Designing a nanobody against a bacterial DUF4377 protein

A proline stands at the end of a loop rich in glutamate and serine, offering a small nonpolar surface amid negative charge. It marks the site considered here on a bacterial DUF4377 domain-containing protein, and the binder is a nanobody. All structures are models, and every verdict on binding comes from a predicted interface, not a measurement.

Target sequence: MKSSLLLGALLLAGCAQGPANQVMEVNDQLAHCVGVAPMKCMQVREESSEPWQLFYQQIEGFAFEPGYRYRLEVAVSEVKNPPADGSSLHYQLVRVIEKQPVR

Starting nanobody: DVQLVESGGGVVQPGGSLRLSCVASGYSISYLSMGWYRQAPGKEREKVAHIFEGDIIIYADSAKGRFTISRDESKNTVYLQMNSLRPEDTAAYYCRAIDIYTRPQYWGQGTLVTVSS

Co-folded model of the target and the binder:
């Protein structure tokens, strides 16, 4: 019964006083992606039933290692005065829930 | 800033159909991952259907075979066609969008669906 509660914390954003935590799965390999220029992105999803999506941000405090699939708890907060075309979100690692090797 | 406006909710008898619409403004839905979520009174909000990047669609088990999510970029709109409605489908239905590059999420204010005989 945890599938949307982290998103529910975002629904409380109008009343929230601190960062909202959420669980994020991270795939075992980076993928090619194009932001401002060609780059490598983590692949993330909210649930195991969902497809992997490119993640153009960084997770502060997380040292990604290729070959491991992760479940992370992350704190998500808004960036004060973000650039007009930039991300309004900052992600910070709270803890690694699971780290499983994948070959 | 992205704004989402749902419409198409109403009262319908069991076995009936409704089509929900979510019109996005302020941003093209081609840069959004979008879906429909619902919350019945006293229950947690749950996914109904979501269109991910690459047009990959995930349905909740409760929606499979009865509901169809689709999008029309020319109208900047995402739809939920709901067929064979049941009383347990009674809920507030919310449109959700996630910026595929920067990740902020947006919610509409919801549209009420009531299925009763």
């Amino acid at each position: 019964m945890k599938s949307s509660l982290l998103l529910g914390a975002l629904l409380l954003a109008g009343c929230a006083q601190g960062p909202a935590n959420q669980v994020m799965e991270v795939n075992d390999q980076l993928a090619h992606c194009v932001g401002v220029a060609p780059m490598k992105c983590m692949q993330v999803r909210e649930e195991s039933s969902e497809p992997w999506q490119l993640f153009y941000q960084q997770i502060e405090g997380f040292a990604f290692e290729p070959g491991y699939r992760y479940r992370l708890e992350v704190a998500v907060s808004e960036v004060k005065n973000p650039p007009a075309d930039g991300s309004s979100l900052h992600y910070q690692l709270v803890r690694v829930i699971e780290k499983q090797p994948v070959r | 800033d992205v704004q989402l406006v749902e419409s198409g909710g109403g009262v319908v008898q069991p076995g009936g159909s409704l089509r929900l619409s979510c019109v996005a403004s302020g941003y093209s839905i081609s840069y959004l991952s979008m879906g429909w979520y619902r919350q019945a009174p006293g229950k947690e909000r749950e996914k109904v259907a979501h269109i991910f990047e690459g047009d990959i669609i995930i349905y909740a088990d409760s929606a499979k075979g009865r509901f169809t999510i689709s999008r029309d970029e020319s109208k900047n709109t995402v739809y939920l066609q709901m067929n064979s409605l049941r009383p347990e489908d009674t809920a507030a239905y919310y449109c959700r969008a996630i910026d595929i590059y920067t990740r902020p999420q947006y919610w509409g204010q919801g549209t009420l669906v009531t299925v009763s005989s």

Numbering runs sequentially along each chain and follows no antibody scheme. At the start, the nanobody's CDR2 loop covers that proline, target P51, with F52, I56 and I58. Its framework K47 forms salt bridges with target E47 and E50, while its CDR3 loop reaches target E46, F55, Y56, Q57, S87 and L89. Each round mutates the current lead, initially this starting design, and is judged against it.

Q: What does E53->I + T102->D do, with one mutation in CDR2 and one in CDR3?

A: It is computed to be strongly unfavorable. Binder E53 and T102 made backbone hydrogen bonds to target Q53 and S87, respectively. The variant cannot be placed reliably, so its contacts offer no explanation.

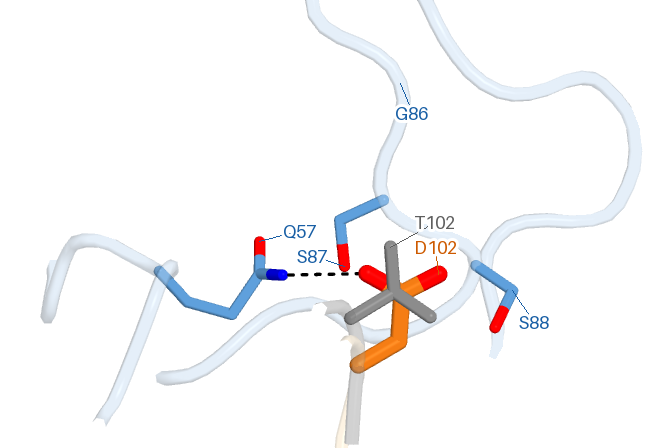
T102->D near target Q57, G86, S87 and S88, with the old side chain gray, the new one orange and target residues blue. Throughout, dashed lines are the polar contacts of just the one model drawn; the description keeps to bonds found in a majority of the models.

Q: How does I58->T + R96->K, in CDR2 and CDR3, fare?

A: The computed effect is very unfavorable. Binder K96 keeps the salt bridge to target E46, but the smaller, polar T58 only grazes S49 and P51. The nanobody shifts, and its R103 leaves target F55. Poorer nonpolar cover of the proline may contribute.

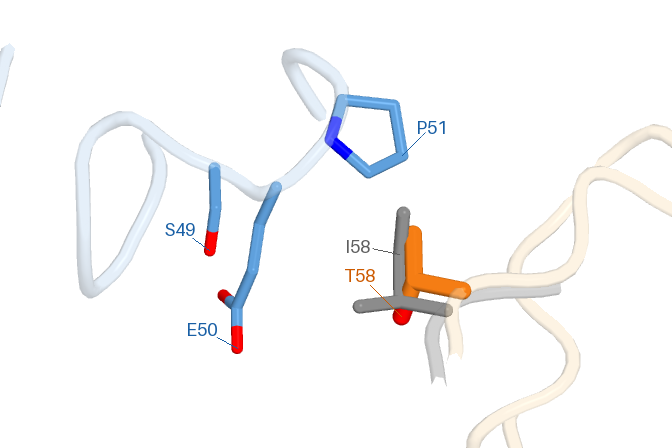
I58->T beside target S49, E50 and P51.

Q: What about I56->Y in CDR2 + Q105->M in CDR3?

A: This pair is computed to be highly unfavorable. Binder Y56 still rests on target P51, and position 105 has no lasting contact either way. However, the nanobody moves, losing its hydrogen bond to target Q53 and the packing of I58 on P51 and T102 on S87. The larger ring may displace its neighbors.

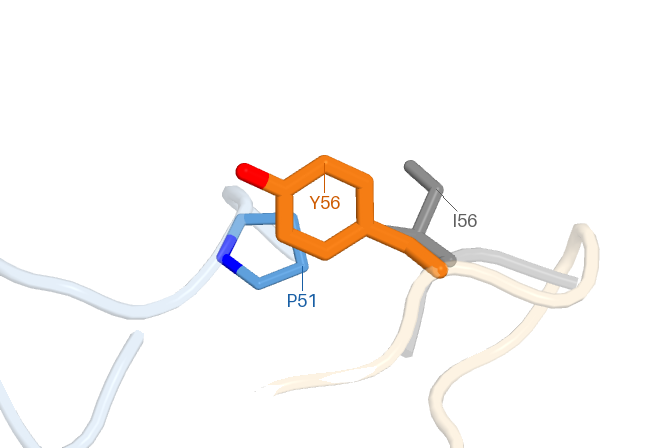
I56->Y beside target P51.

Q: What follows from R103->Y + Q105->M, both in CDR3?

A: A large unfavorable change is computed. Binder R103 lay against target F55, and Q105 had no regular partner. A tyrosine could in principle stack there, but the model finds no dependable arrangement to examine.

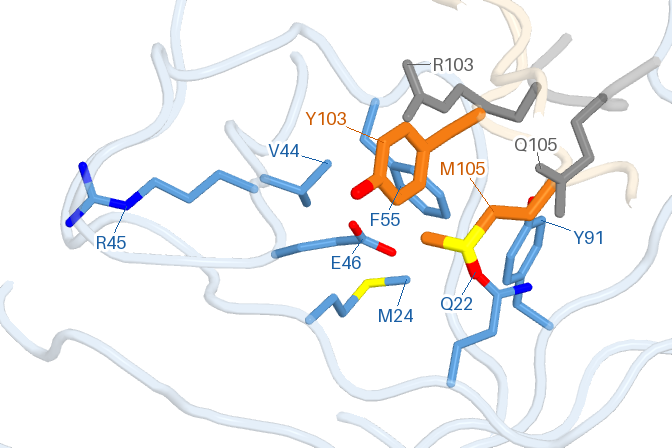
R103->Y + Q105->M near target V44, E46, F55 and Y91.

Q: How does CDR3 respond to T102->K + Q105->W?

A: The result is computed to be strongly unfavorable. Binder T102, which sat against target S87, becomes long and positive, while position 105 gains a bulky ring. The placement becomes uncertain, and neither mutation can be singled out.

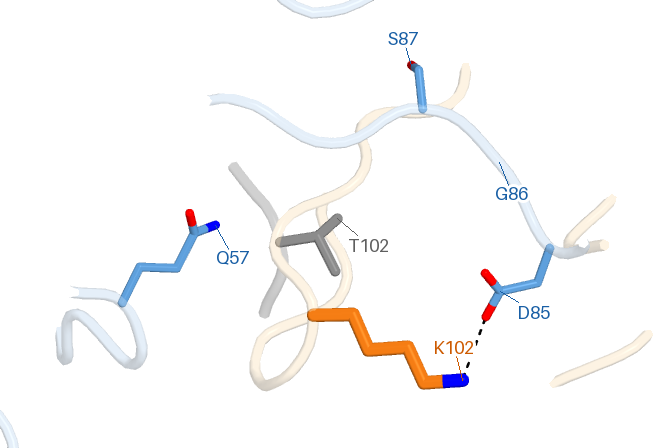
T102->K near target Q57, D85, G86 and S87.

Q: What happens with I58->E + T102->S?

A: The computation rates it very unfavorable, with no trustworthy binding position. Serine removes only a methyl group from the binder residue beside target S87. Glutamate replaces a nonpolar contact on target P51 with negative charge near E50, so repulsion is a plausible cause.

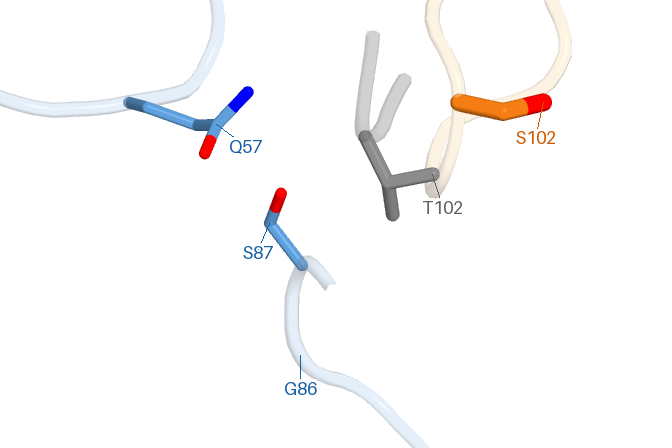
T102->S near target Q57, G86 and S87.

Q: And I56->P + I58->V, together in CDR2?

A: Together they are computed to be sharply unfavorable. Both isoleucines leaned on target P51. Valine has less reach and proline constrains the backbone, which may undo that fit, though the model is too uncertain to show it.

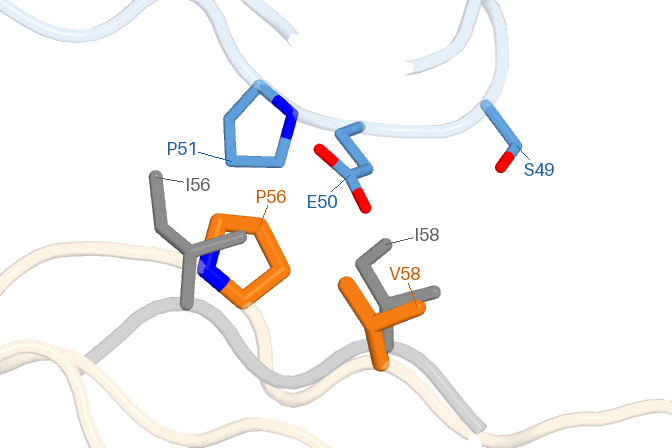
I56->P + I58->V laid onto the earlier design's pose, near target S49, E50 and P51.

Q: What does E53->I + P104->R bring?

A: It is computed to be strongly favorable and becomes the current lead. Binder P104 simply lay against target L89. R104 keeps that contact and adds a salt bridge to E78 and a hydrogen bond to S88. As the nanobody shifts, its T102 trades a backbone hydrogen bond to target S87 for bonds to Q57 and Y91.

Binder I53 holds no steady contact in this model, although later models of the lead show the backbone bond to target Q53 again. Arginine, with its long stem and charged tip, is the likelier source of the gain, but it is not tested alone.

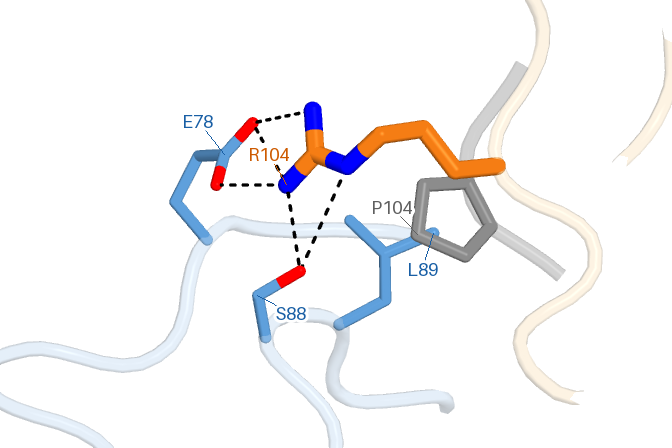
P104->R with target E78, S88 and L89.

Q: How does F52->L in CDR2 + Y101->L in CDR3 compare?

A: It is computed to be far less favorable. Binder F52 spanned target E50, P51 and Q53, and Y101 lay against target Y56. Leucine lacks their broad, flat faces, which may be why no credible complex emerges.

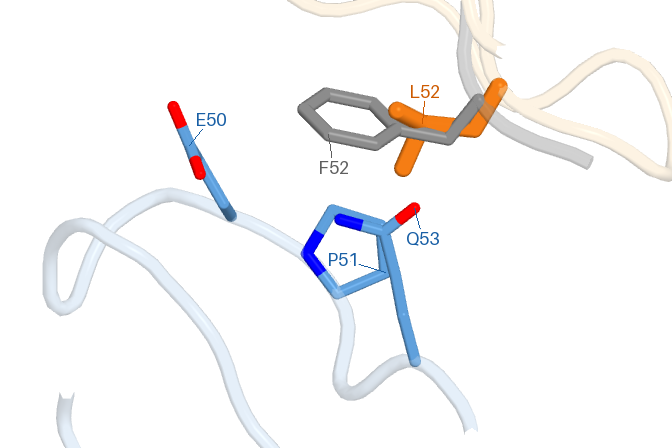
F52->L laid onto the earlier design's pose, near target E50, P51 and Q53.

Q: What is the effect of R103->H + R104->N?

A: The computed outcome is heavily unfavorable. Binder H103 keeps target F55 and reaches Y91, while N104 hydrogen-bonds to S87 and S88. But position 104 loses E78 and L89, the nanobody shifts, and its T102 loses the bond to Y91. The new contacts, including a salt bridge from binder K47 to target E46, apparently cannot replace what the arginines supplied.

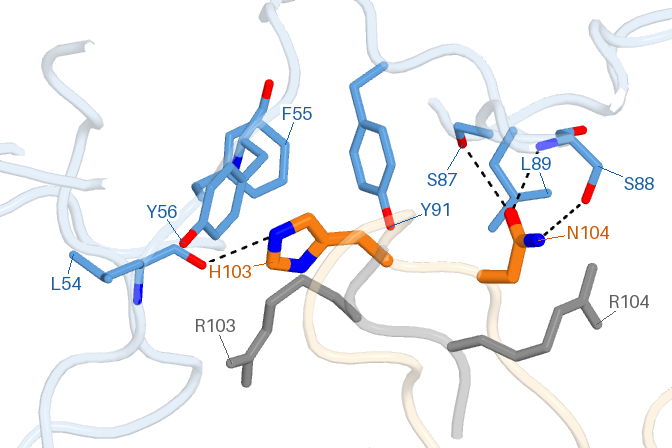
R103->H + R104->N near target F55, S87, S88, L89 and Y91.

Q: Where does I58->F + R103->I lead?

A: To a design computed to be strongly unfavorable. The binder residue on target P51 grows bulkier, while the one on target F55 becomes shorter and uncharged. Without a reliable model of the complex, the cause stays open.

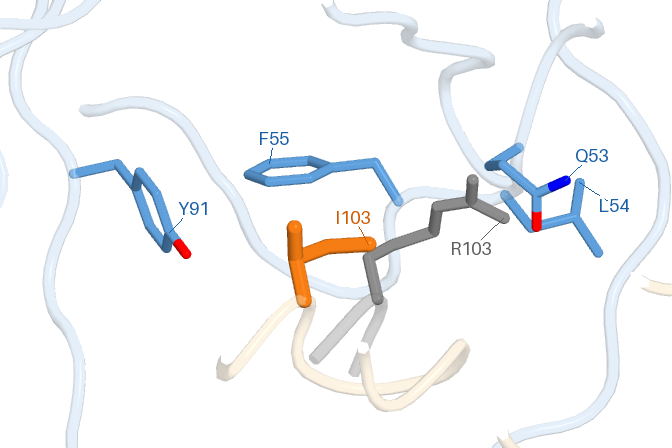
R103->I near target Q53, L54, F55 and Y91.

Q: What comes of I100->R + T102->D, both in CDR3?

A: This is computed to be favorable, and both mutations join the current lead. Binder R100 only brushes target L54 and Y56, as isoleucine did. D102 keeps the backbone bond to target Y91 but gives up Q57 and S87, so the contacts do not explain the gain.

Notice that E53->I and T102->D, computed to be so unfavorable in the first round, now coexist in the lead. Their effect seems to depend on the surrounding residues.

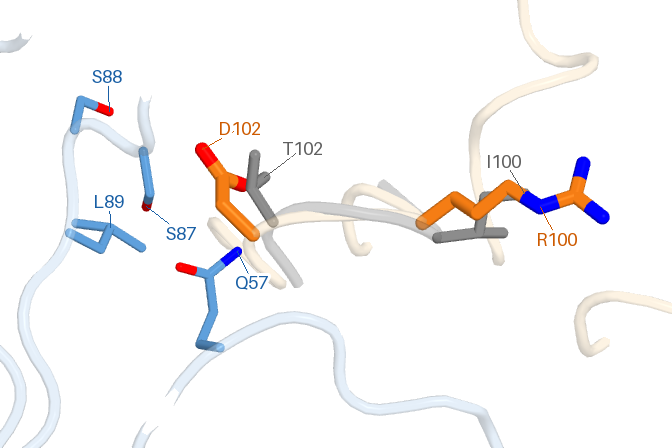
I100->R + T102->D near target Q57, S87, S88 and L89.

Q: What does I58->L + R103->W change?

A: It is computed to be about neutral, and the lead stays. Binder L58 moves from target P51 to E50. W103 retains the contacts with target V44 and F55 that R103 makes in this lead, adding Q53 and a hydrogen bond to the L54 backbone. Binder D102 also meets target Q57. Gains and losses may cancel, or both may be small.

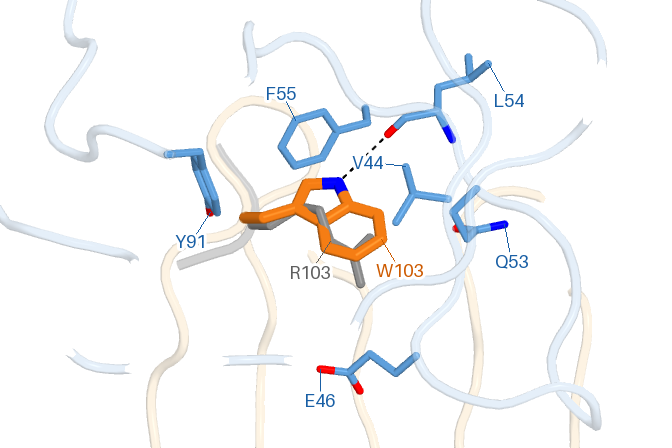
R103->W near target V44, Q53, L54 and F55.

Q: How about F52->L + Y101->D?

A: A strongly unfavorable effect is computed. Binder L52 keeps target P51 but loses E50 and Q53. D101 retains the backbone bond to target Q57 but no longer lies against Y56. Binder K47 gains contacts with target E46 and E47, seemingly too little to offset the missing rings.

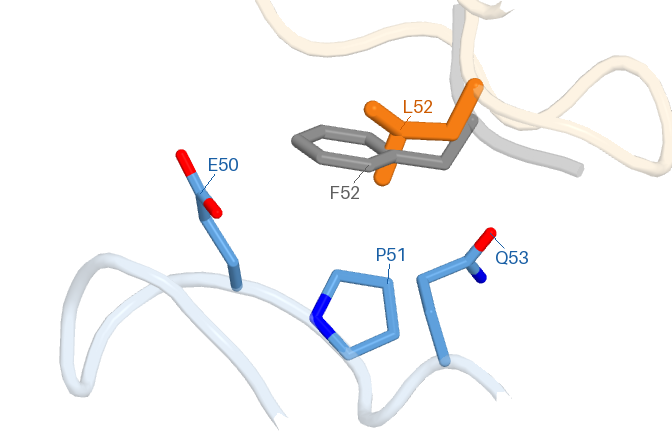
F52->L beside target E50, P51 and Q53.

Q: What results from I98->N + R103->W in CDR3?

A: This combination is computed to be unfavorable. Binder W103 and D102 gain the same contacts as with the previous tryptophan variant, while N98 loses isoleucine's light touch on target E46. That casts suspicion on asparagine, although the earlier variant also differed at position 58.

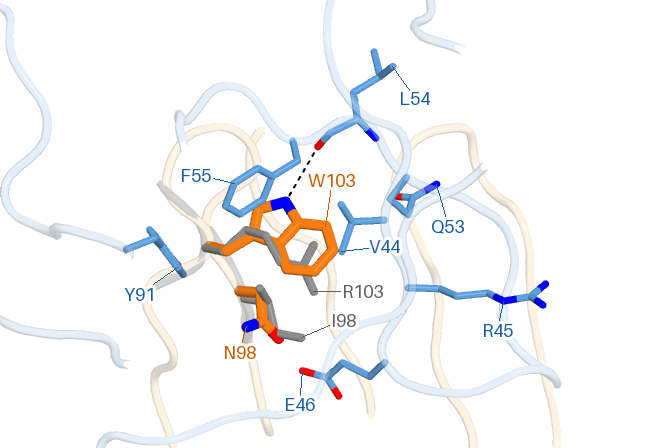
I98->N + R103->W near target V44, E46, Q53, L54 and F55.

Q: How do the neighboring mutations F52->L + I53->S perform?

A: They are computed to be very unfavorable. Binder S53 keeps the backbone bond to target Q53 and adds another hydrogen bond to it, and binder K47 pairs with target E46. L52 touches target P51 and Q53 but misses E50, again suggesting that leucine covers too little.

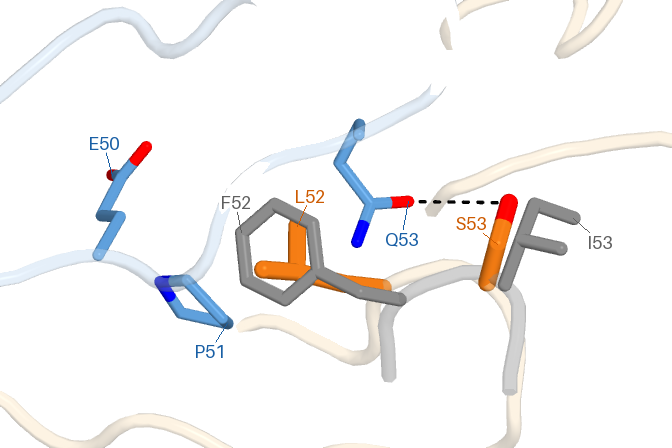
F52->L + I53->S beside target E50, P51 and Q53.

Q: What does F52->E + I98->E do?

A: Its computed effect is severely unfavorable, and the nanobody has no convincing placement. The replaced residues sat by target E50 and E46, respectively, so repulsion between like charges is a reasonable guess, along with loss of the ring over P51.

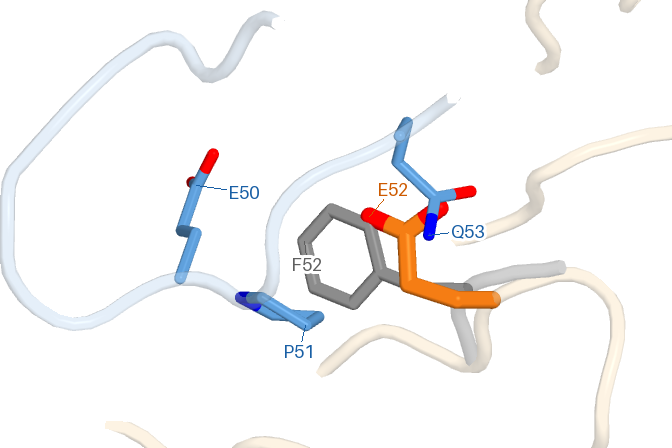
F52->E laid onto the earlier design's pose, near target E50, P51 and Q53.

Q: What happens with F52->M + R96->K?

A: The pair is computed to be strongly unfavorable. Binder K96 preserves the salt bridge to target E46, and D102 gains contact with S87. M52 reaches target P51 and Q53 but not E50. Flexible methionine may be a poor substitute for a ring, though lysine could share the blame, since both rounds containing it fare badly.

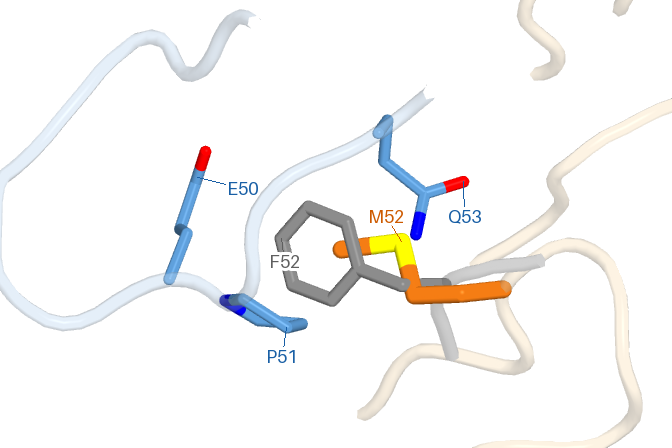
F52->M beside target E50, P51 and Q53.

The best design carries E53->I + I100->R + T102->D + P104->R. It is computed to be far more favorable than the start, and its interface is predicted with confidence.

Final nanobody: DVQLVESGGGVVQPGGSLRLSCVASGYSISYLSMGWYRQAPGKEREKVAHIFIGDIIIYADSAKGRFTISRDESKNTVYLQMNSLRPEDTAAYYCRAIDRYDRRQYWGQGTLVTVSS

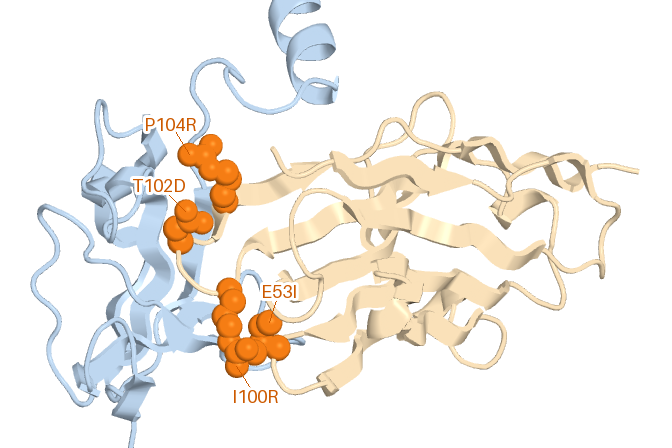
The final complex, with the target pale blue, the binder pale orange and the side chains that differ from the start as orange spheres.

What does this target want? The predictions favor nonpolar cover over target P51, with an aromatic ring at binder position 52 and isoleucines at 56 and 58, where leucine at 58 may also serve. They favor positive partners for the target's glutamates: binder K47 for E47 and E50, R96 for E46, and R104 for E78, with its long stem against L89. Binder Y101 suits target Y56, and position 103 seems to need a large side chain, arginine or perhaps tryptophan, across V44 and F55. Binder positions 53, 101 and 102 add backbone hydrogen bonds to target Q53, Q57 and Y91.

The predictions disfavor removing the rings at binder positions 52 and 101, shortening R104, or placing acidic residues beside the target's glutamate-rich loop. Because every mutation is tested with a partner, these preferences are inferences about combinations, and extra contacts alone do not guarantee better predicted binding.